# Substitutions in a minibinder against a TfoX/Sxy family protein

The target is a TfoX/Sxy family protein from Actinomycetes, or possibly one domain of it.

Target sequence: MAYDEVLADRVREQLEPEGVAAKKMFGGITFMLQGNALANVYEEGLMVRVGPDGMDDALARPGARPFVFRGKEQKGWVVLAEEILDDDVLEDWLTWAMEVTAELPPK

Starting design: GEEGLSEEEMARIESMLMDQLNELSEKVIEAIKKSENSEDYEELREMLMDLHYMLLQEPSEGELKYIQKMMKIIEKAFEEAKKKQ

Structure prediction before any mutation:
């Protein structure tokens, strides 16, 4: 799978100071906080965890869509359109994803 | 309650399955790159991605058991596919 390496580098730069690890998976990058994935940069684009309770609010924002793989919606995750991801927007989404993911038990 | 897996036990199993899934997917992806007939491997890769995304959605205890079972099935299918090469 091919992924947007420039976008992945942007995500890494914002998350690295926060103690988030990057792990290579399925030909792309998964970003992990305390063993829990909070974001993926894969061929499908940038996916971020907002949790099941956050989906309605997330989908009301411009450029967010449900993440669908092989006809199945992946609950608690949204795909973000690259066109809307300036640095401030990206920061807001990643901050939200970190807050949601931090509520999960460490692994 | 207490008869089921604790939150800590669930987290440990999730972590173990994530590691095993990553290891197997790397092997399958490498086999796809090296194989002249990769169709069987590509199907296994897609099945592994289904399990990966299921694991990312805070799986229930039943879903974790399903993932464990499917990982074993996929691993066996991968070994059988390698023998056909």
């Amino acid at each position: 799978m091919a992924y947007d390496e420039v976008l992945a580098d942007r995500v890494r730069e914002q998350l690295e100071p926060e103690g988030v690890a990057a792990k290579k998976m399925f030909g792309g990058i998964t970003f992990m906080l305390q063993g829990n994935a909070l974001a993926n940069v894969y061929e499908e684009g940038l996916m971020v965890r907002v949790g099941p309770d956050g989906m309605d609010d997330a989908l009301a924002r411009p450029g967010a869509r449900p993440f669908v793989f092989r006809g199945k919606e992946q609950k608690g995750w949204v795909v973000l359109a690259e066109e809307i991801l300036d640095d401030d927007v990206l920061e807001d989404w990643l901050t939200w994803a970190m807050e949601v993911t931090a509520e999960l038990p460490p692994k | 309650g207490e008869e089921g897996l604790s939150e800590e036990e669930m987290a440990r199993i999730e972590s173990m399955l994530m590691d095993q899934l990553n290891e197997l997917s790397e092997k399958v992806i490498e086999a796809i790159k090296k194989s002249e007939n990769s169709e069987d491997y590509e199907e296994l890769r897609e099945m592994l991605m289904d399990l990966h995304y299921m694991l990312l959605q805070e799986p229930s205890e039943g879903e974790l058991k399903y993932i464990q079972k499917m990982m074993k099935i996929i691993e066996k299918a991968f070994e059988e596919a390698k023998k056909k090469q």

The 85-residue starting design lays two helices against the target. Helix 1 runs past target P105, K107, M25 and F26. Helix 2 meets target F26, Y42, F67, F69 and R70, and the following loop reaches target R49, Q74 and K75. All structures and binding effects here are computed predictions, with none measured in a laboratory.

Each design is compared with its parent, the best design so far. Residues belong to the binder unless marked as the target's.

## E14G, D50E, Q57T

Are E14G, D50E and Q57T together enhancing, neutral or detrimental for affinity?

Prediction: Strongly detrimental. In the parent, E14 and D50 form salt bridges with target K107 and R70, and Q57 hydrogen-bonds to target Q74 and K75. The new design cannot be placed reliably on the target, so no single substitution can be blamed.

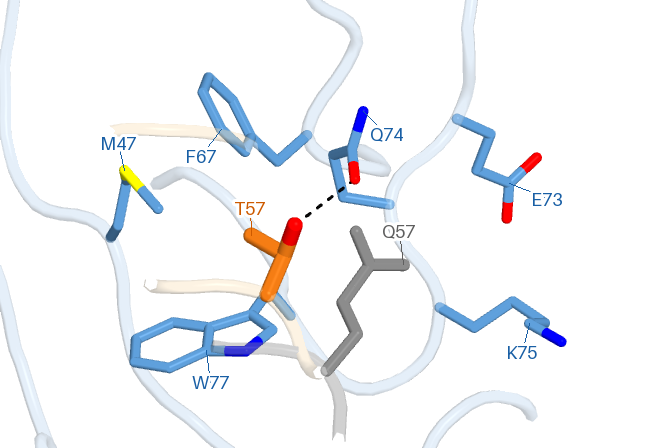
Q57T near target Q74, K75 and W77, with the old side chain gray, the new one orange and target residues blue. Each close-up shows one of several predicted models, with close polar atoms joined by dashes; the discussion ignores those that don't recur across predictions.

## Y53L

Can Y53L be regarded as beneficial for engaging the target?

Prediction: Yes, it is beneficial. Leucine in helix 2 keeps tyrosine's packing against target F67, F69 and Q74, and trades target Y42 for M47. A smaller, nonpolar side chain may fit this hydrophobic patch better. This design becomes the parent.

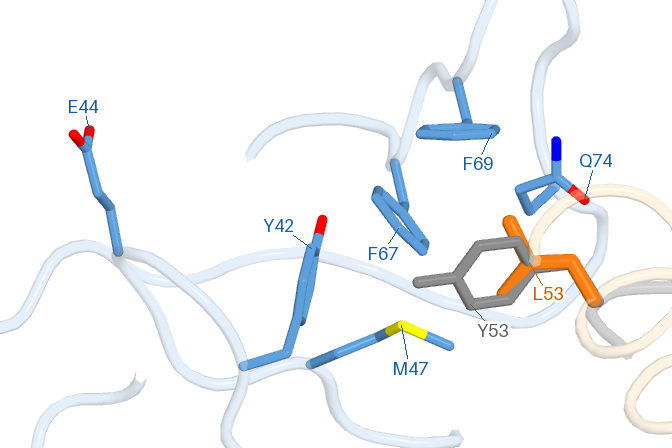
Y53L among target Y42, M47, F67 and F69.

## E26L

True or false: compared with the parent, E26L changes binding very little.

Prediction: False; binding deteriorates sharply. E26 in helix 1 only grazes target K24, and leucine finds no lasting contact. N22 loses its hold on target F26, but the contacts at position 26 do not explain so large a drop.

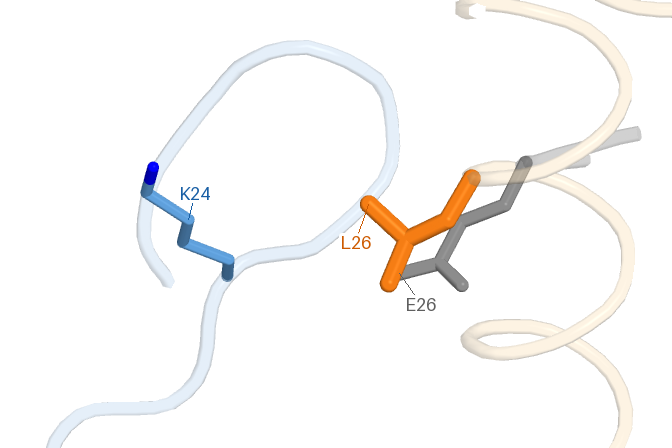
E26L beside target K24.

## K33R, E58S

How should the effect of K33R with E58S be classified?

Prediction: Strongly detrimental. K33 in helix 1 brushes target M1, and E58 in the loop brushes target R49 and L104. Neither replacement keeps a steady contact. Removing an acid near target R49 may contribute, though the substitutions are not separated.

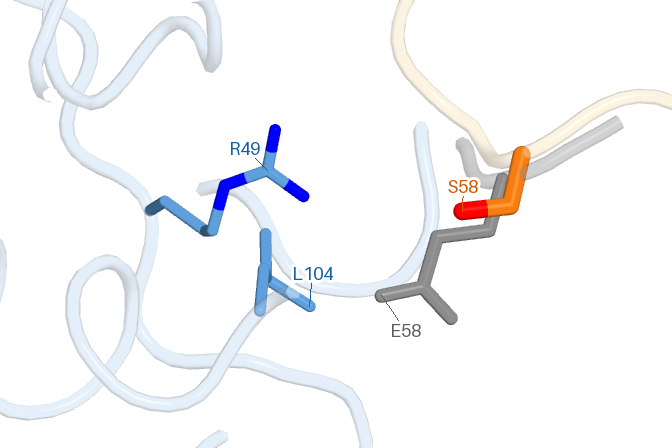
E58S near target R49 and L104.

## E7Y, Q57E

Do E7Y and Q57E benefit target engagement?

Prediction: No, the pair is detrimental. Position 7 in helix 1, previously without steady contact, now packs against target P105 and K107 and hydrogen-bonds to the P105 backbone. E57 keeps the bond to target K75's backbone but loses the one to target Q74, which may offset that gain.

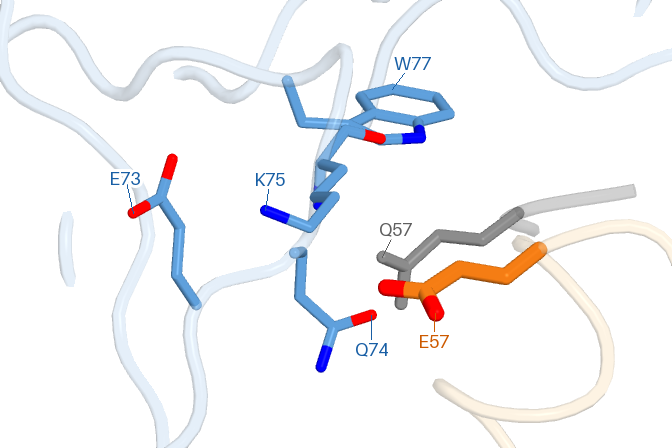
Q57E beside target Q74 and K75.

## E46K

True or false: E46K leaves binding much as it is in the parent.

Prediction: False; binding deteriorates greatly. E46 in helix 2 rests against target F69 and R70 and forms a salt bridge with the arginine. Lysine keeps none of this, probably because the two positive charges repel.

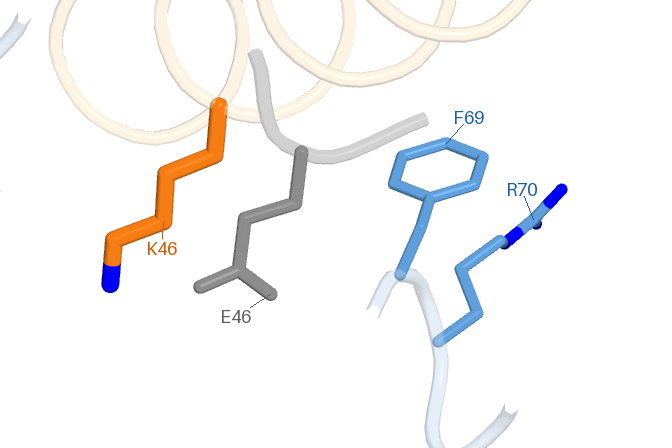
E46K near target F69 and R70.

## E7Y, L21A, E46Y

Is the combination of E7Y, L21A and E46Y enhancing, neutral or detrimental?

Prediction: Enhancing. Y7 again engages target P105 and K107, and A21 in helix 1 touches target F26 as leucine did. Y46 gives up the salt bridge but still packs against target F69 and R70, so an acid is apparently not essential here. Credit cannot be divided, and all three carry forward in the new parent.

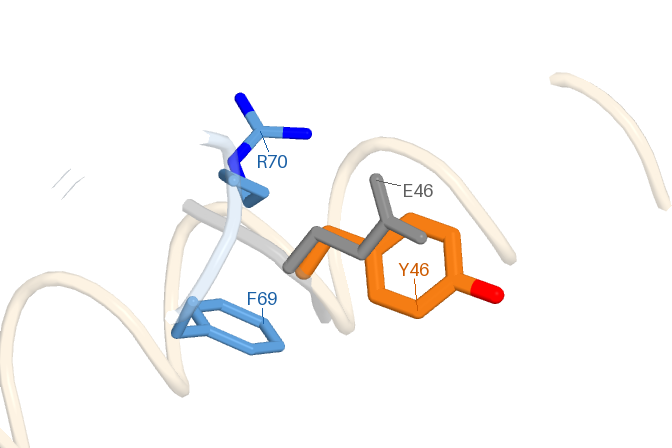
E46Y against target F69 and R70.

## A21I, L56W

Can A21I with L56W be considered beneficial?

Prediction: No, it is detrimental. At the end of helix 2, tryptophan keeps leucine's contact with target W77 and also reaches target F26, T30, A37 and N40. However, I21, M18 and N22 all lose contact with target F26. The added bulk may push helix 1 away.

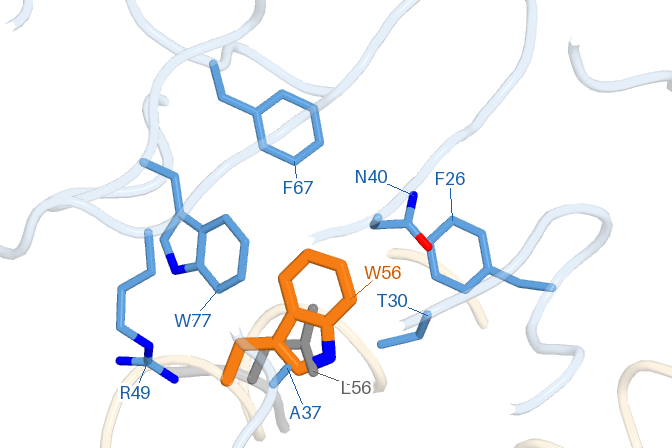
L56W among target F26, T30, A37, N40 and W77.

## A11L, E14R

True or false: A11L with E14R has little effect on binding.

Prediction: False; binding deteriorates markedly. In helix 1, L11 packs against target K107 as alanine did, but R14 loses the salt bridge to that lysine and hardly reaches the target. Y7 also lets go. The charge reversal is a plausible cause, though it is not isolated.

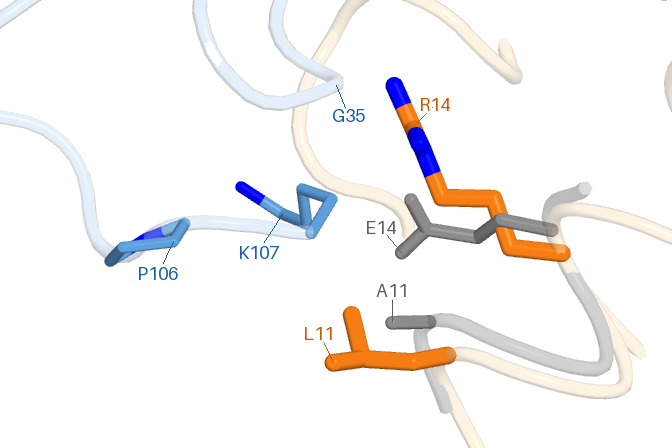
A11L and E14R near target G35, P106 and K107.

## N22W

Is N22W enhancing, neutral or detrimental for affinity?

Prediction: Strongly detrimental. N22 in helix 1 packs against target M25 and F26 and hydrogen-bonds to the F26 backbone. Tryptophan lies against target K24 and M25, losing both interactions with F26. A small amide seems better suited to this backbone.

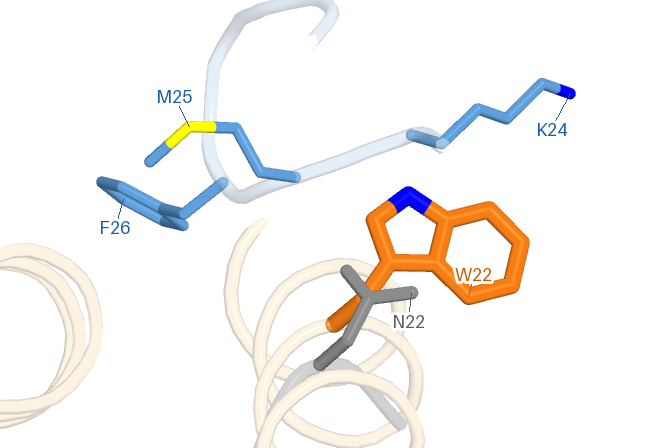
N22W beside target K24, M25 and F26.

## M18P, S25A, D50S

Do M18P, S25A and D50S help the binder engage the target?

Prediction: No, they are highly detrimental. Proline loses most of methionine's packing against target M25 and F26 and may distort helix 1. A25 still touches target F26, as serine did. S50 in helix 2 keeps contact with target F69 but loses the salt bridge to target R70. Either loss could matter.

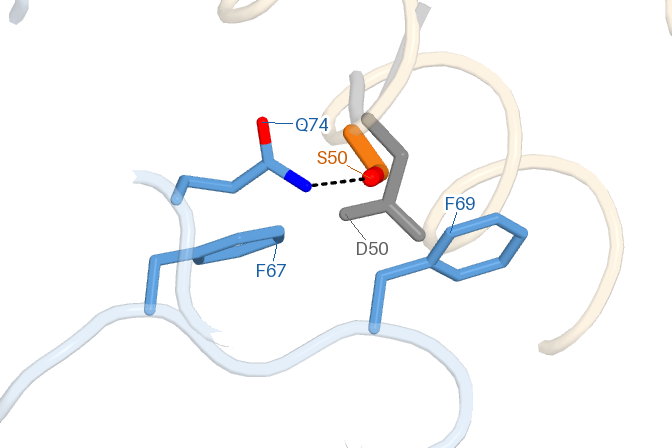
D50S near target F67, F69 and Q74, with the old binder laid onto the new pose.

## H52F

True or false: relative to the parent, H52F changes binding very little.

Prediction: True. Both rings pack against target F26 from helix 2. Phenylalanine cannot make histidine's hydrogen bond to target Y42, which suggests that the bond adds little. The parent stays.

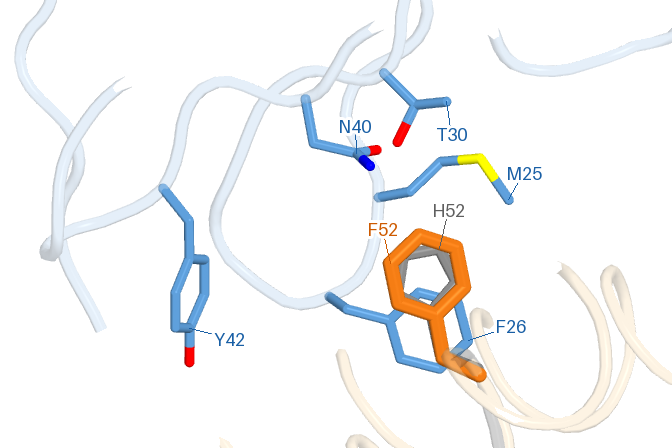
H52F near target F26 and Y42.

## N22D, R45F, E58Q

How should the combined effect of N22D, R45F and E58Q be classified?

Prediction: Detrimental. D22 keeps its packing but lacks asparagine's hydrogen-bond donor for target F26's backbone. F45 in helix 2 keeps contact with target M1 and adds target F26. Q58 exchanges a salt bridge with target R49 for a hydrogen bond to target K107. The polar losses may outweigh the new contacts.

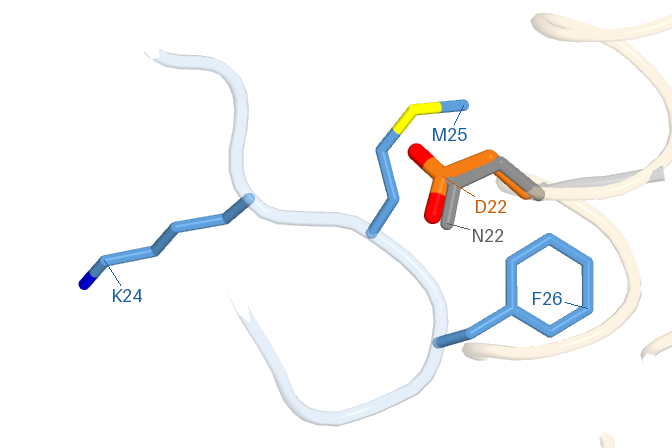
N22D beside target M25 and F26.

## A11V

Can A11V be regarded as beneficial?

Prediction: No, it is inconsequential. Valine packs against target K107 just as alanine does, so the extra bulk appears to add little. The parent stays.

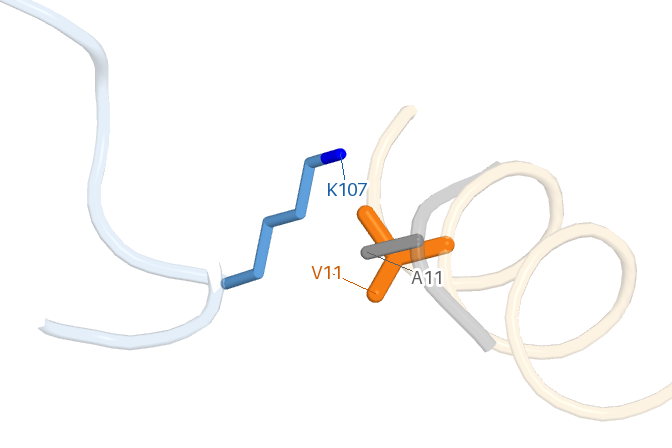
A11V beside target K107.

## L56I, Q57N

True or false: L56I with Q57N makes little difference to binding.

Prediction: False; binding improves. I56 keeps the packing against target W77 and adds target A37 and a backbone hydrogen bond to target R49. N57 keeps the bond to target K75's backbone and adds one to target W77. Together, the branched side chain and shorter amide may seat this end of the binder more closely. This design becomes the parent.

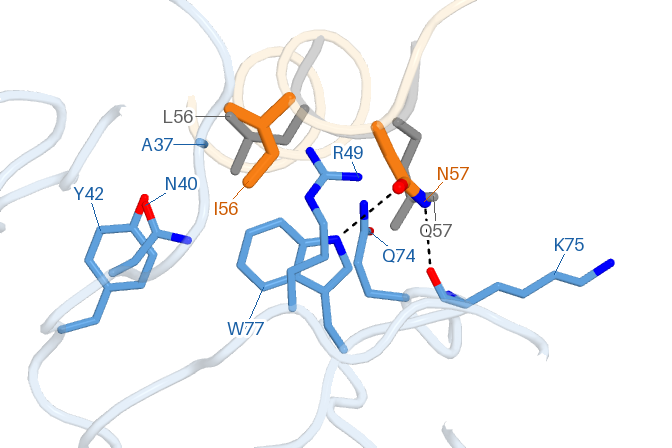
L56I and Q57N among target A37, R49, K75 and W77.

## R45H, H52F

Are R45H and H52F together enhancing, neutral or detrimental?

Prediction: Neutral. H45 keeps arginine's contact with target M1 and adds a hydrogen bond to target Y42. F52 keeps target M25 and F26 and also reaches target T30 and N40. The extra contacts bring no clear gain, and the parent stays.

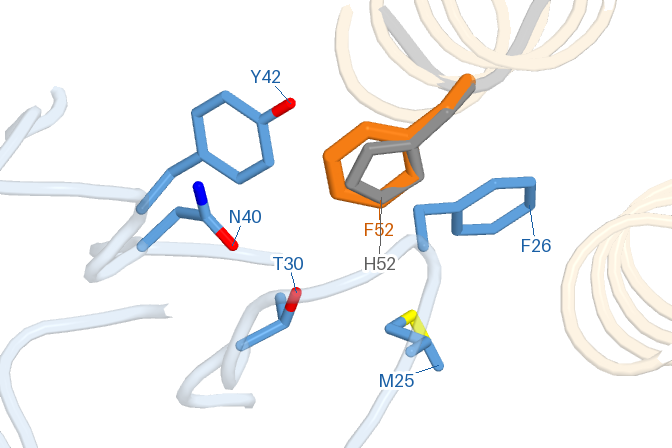
H52F among target M25, F26, T30 and N40.

## E14Y

Is E14Y beneficial for target engagement?

Prediction: No, it is strongly detrimental. Tyrosine packs against target K107 and hydrogen-bonds to target G35's backbone, but the salt bridge to K107 is gone. M18 and N22 also lose contact with target F26. The acid may help hold helix 1 in place.

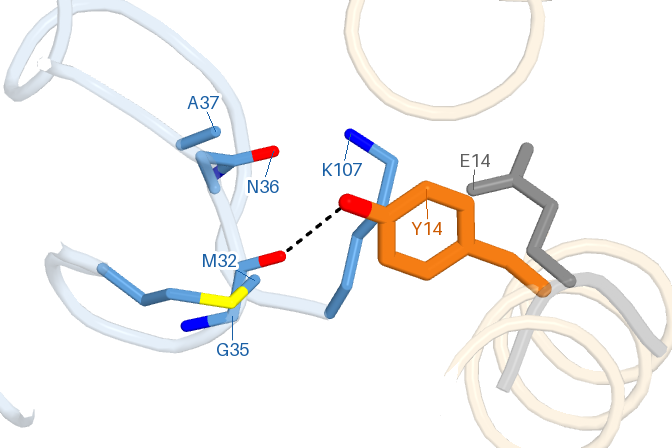
E14Y near target G35 and K107.

## What this target wants from a binder

The best design carries E7Y, L21A, E46Y, Y53L, L56I and Q57N. It is predicted to bind far better than the starting design, with a confidently modelled interface.

Final design: GEEGLSYEEMARIESMLMDQANELSEKVIEAIKKSENSEDYEELRYMLMDLHLMLINEPSEGELKYIQKMMKIIEKAFEEAKKKQ

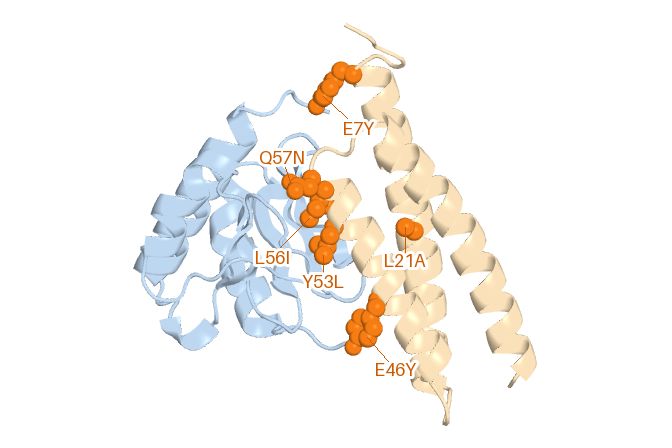
The final complex, with the target pale blue, the binder pale orange and side chains that differ from the start as orange spheres.

Along helix 1, the predictions favor an acid at 14 for target K107 and asparagine at 22 for target F26's backbone. M18, A21 and S25 pack around target F26, and Y7 rests on target P105, though Y7 and A21 were adopted only in combination.

Along helix 2, they favor leucine over tyrosine at 53, against target M47, F67 and F69. Target R70 is met by the acids E43 and D50 and by an uncharged tyrosine at 46. Beyond that, they favor I56 paired with N57 at target W77, with E58 retained near target R49. Position 11 tolerates alanine or valine, and position 52 histidine or phenylalanine.

The predictions argue against lysine at 46, tryptophan at 22, leucine at 26 and replacing E14. From combined substitutions, they also caution against proline at 18 and extra bulk at 21 and 56. Added contacts do not ensure better predicted binding, especially when helix 1 loses its hold on target F26.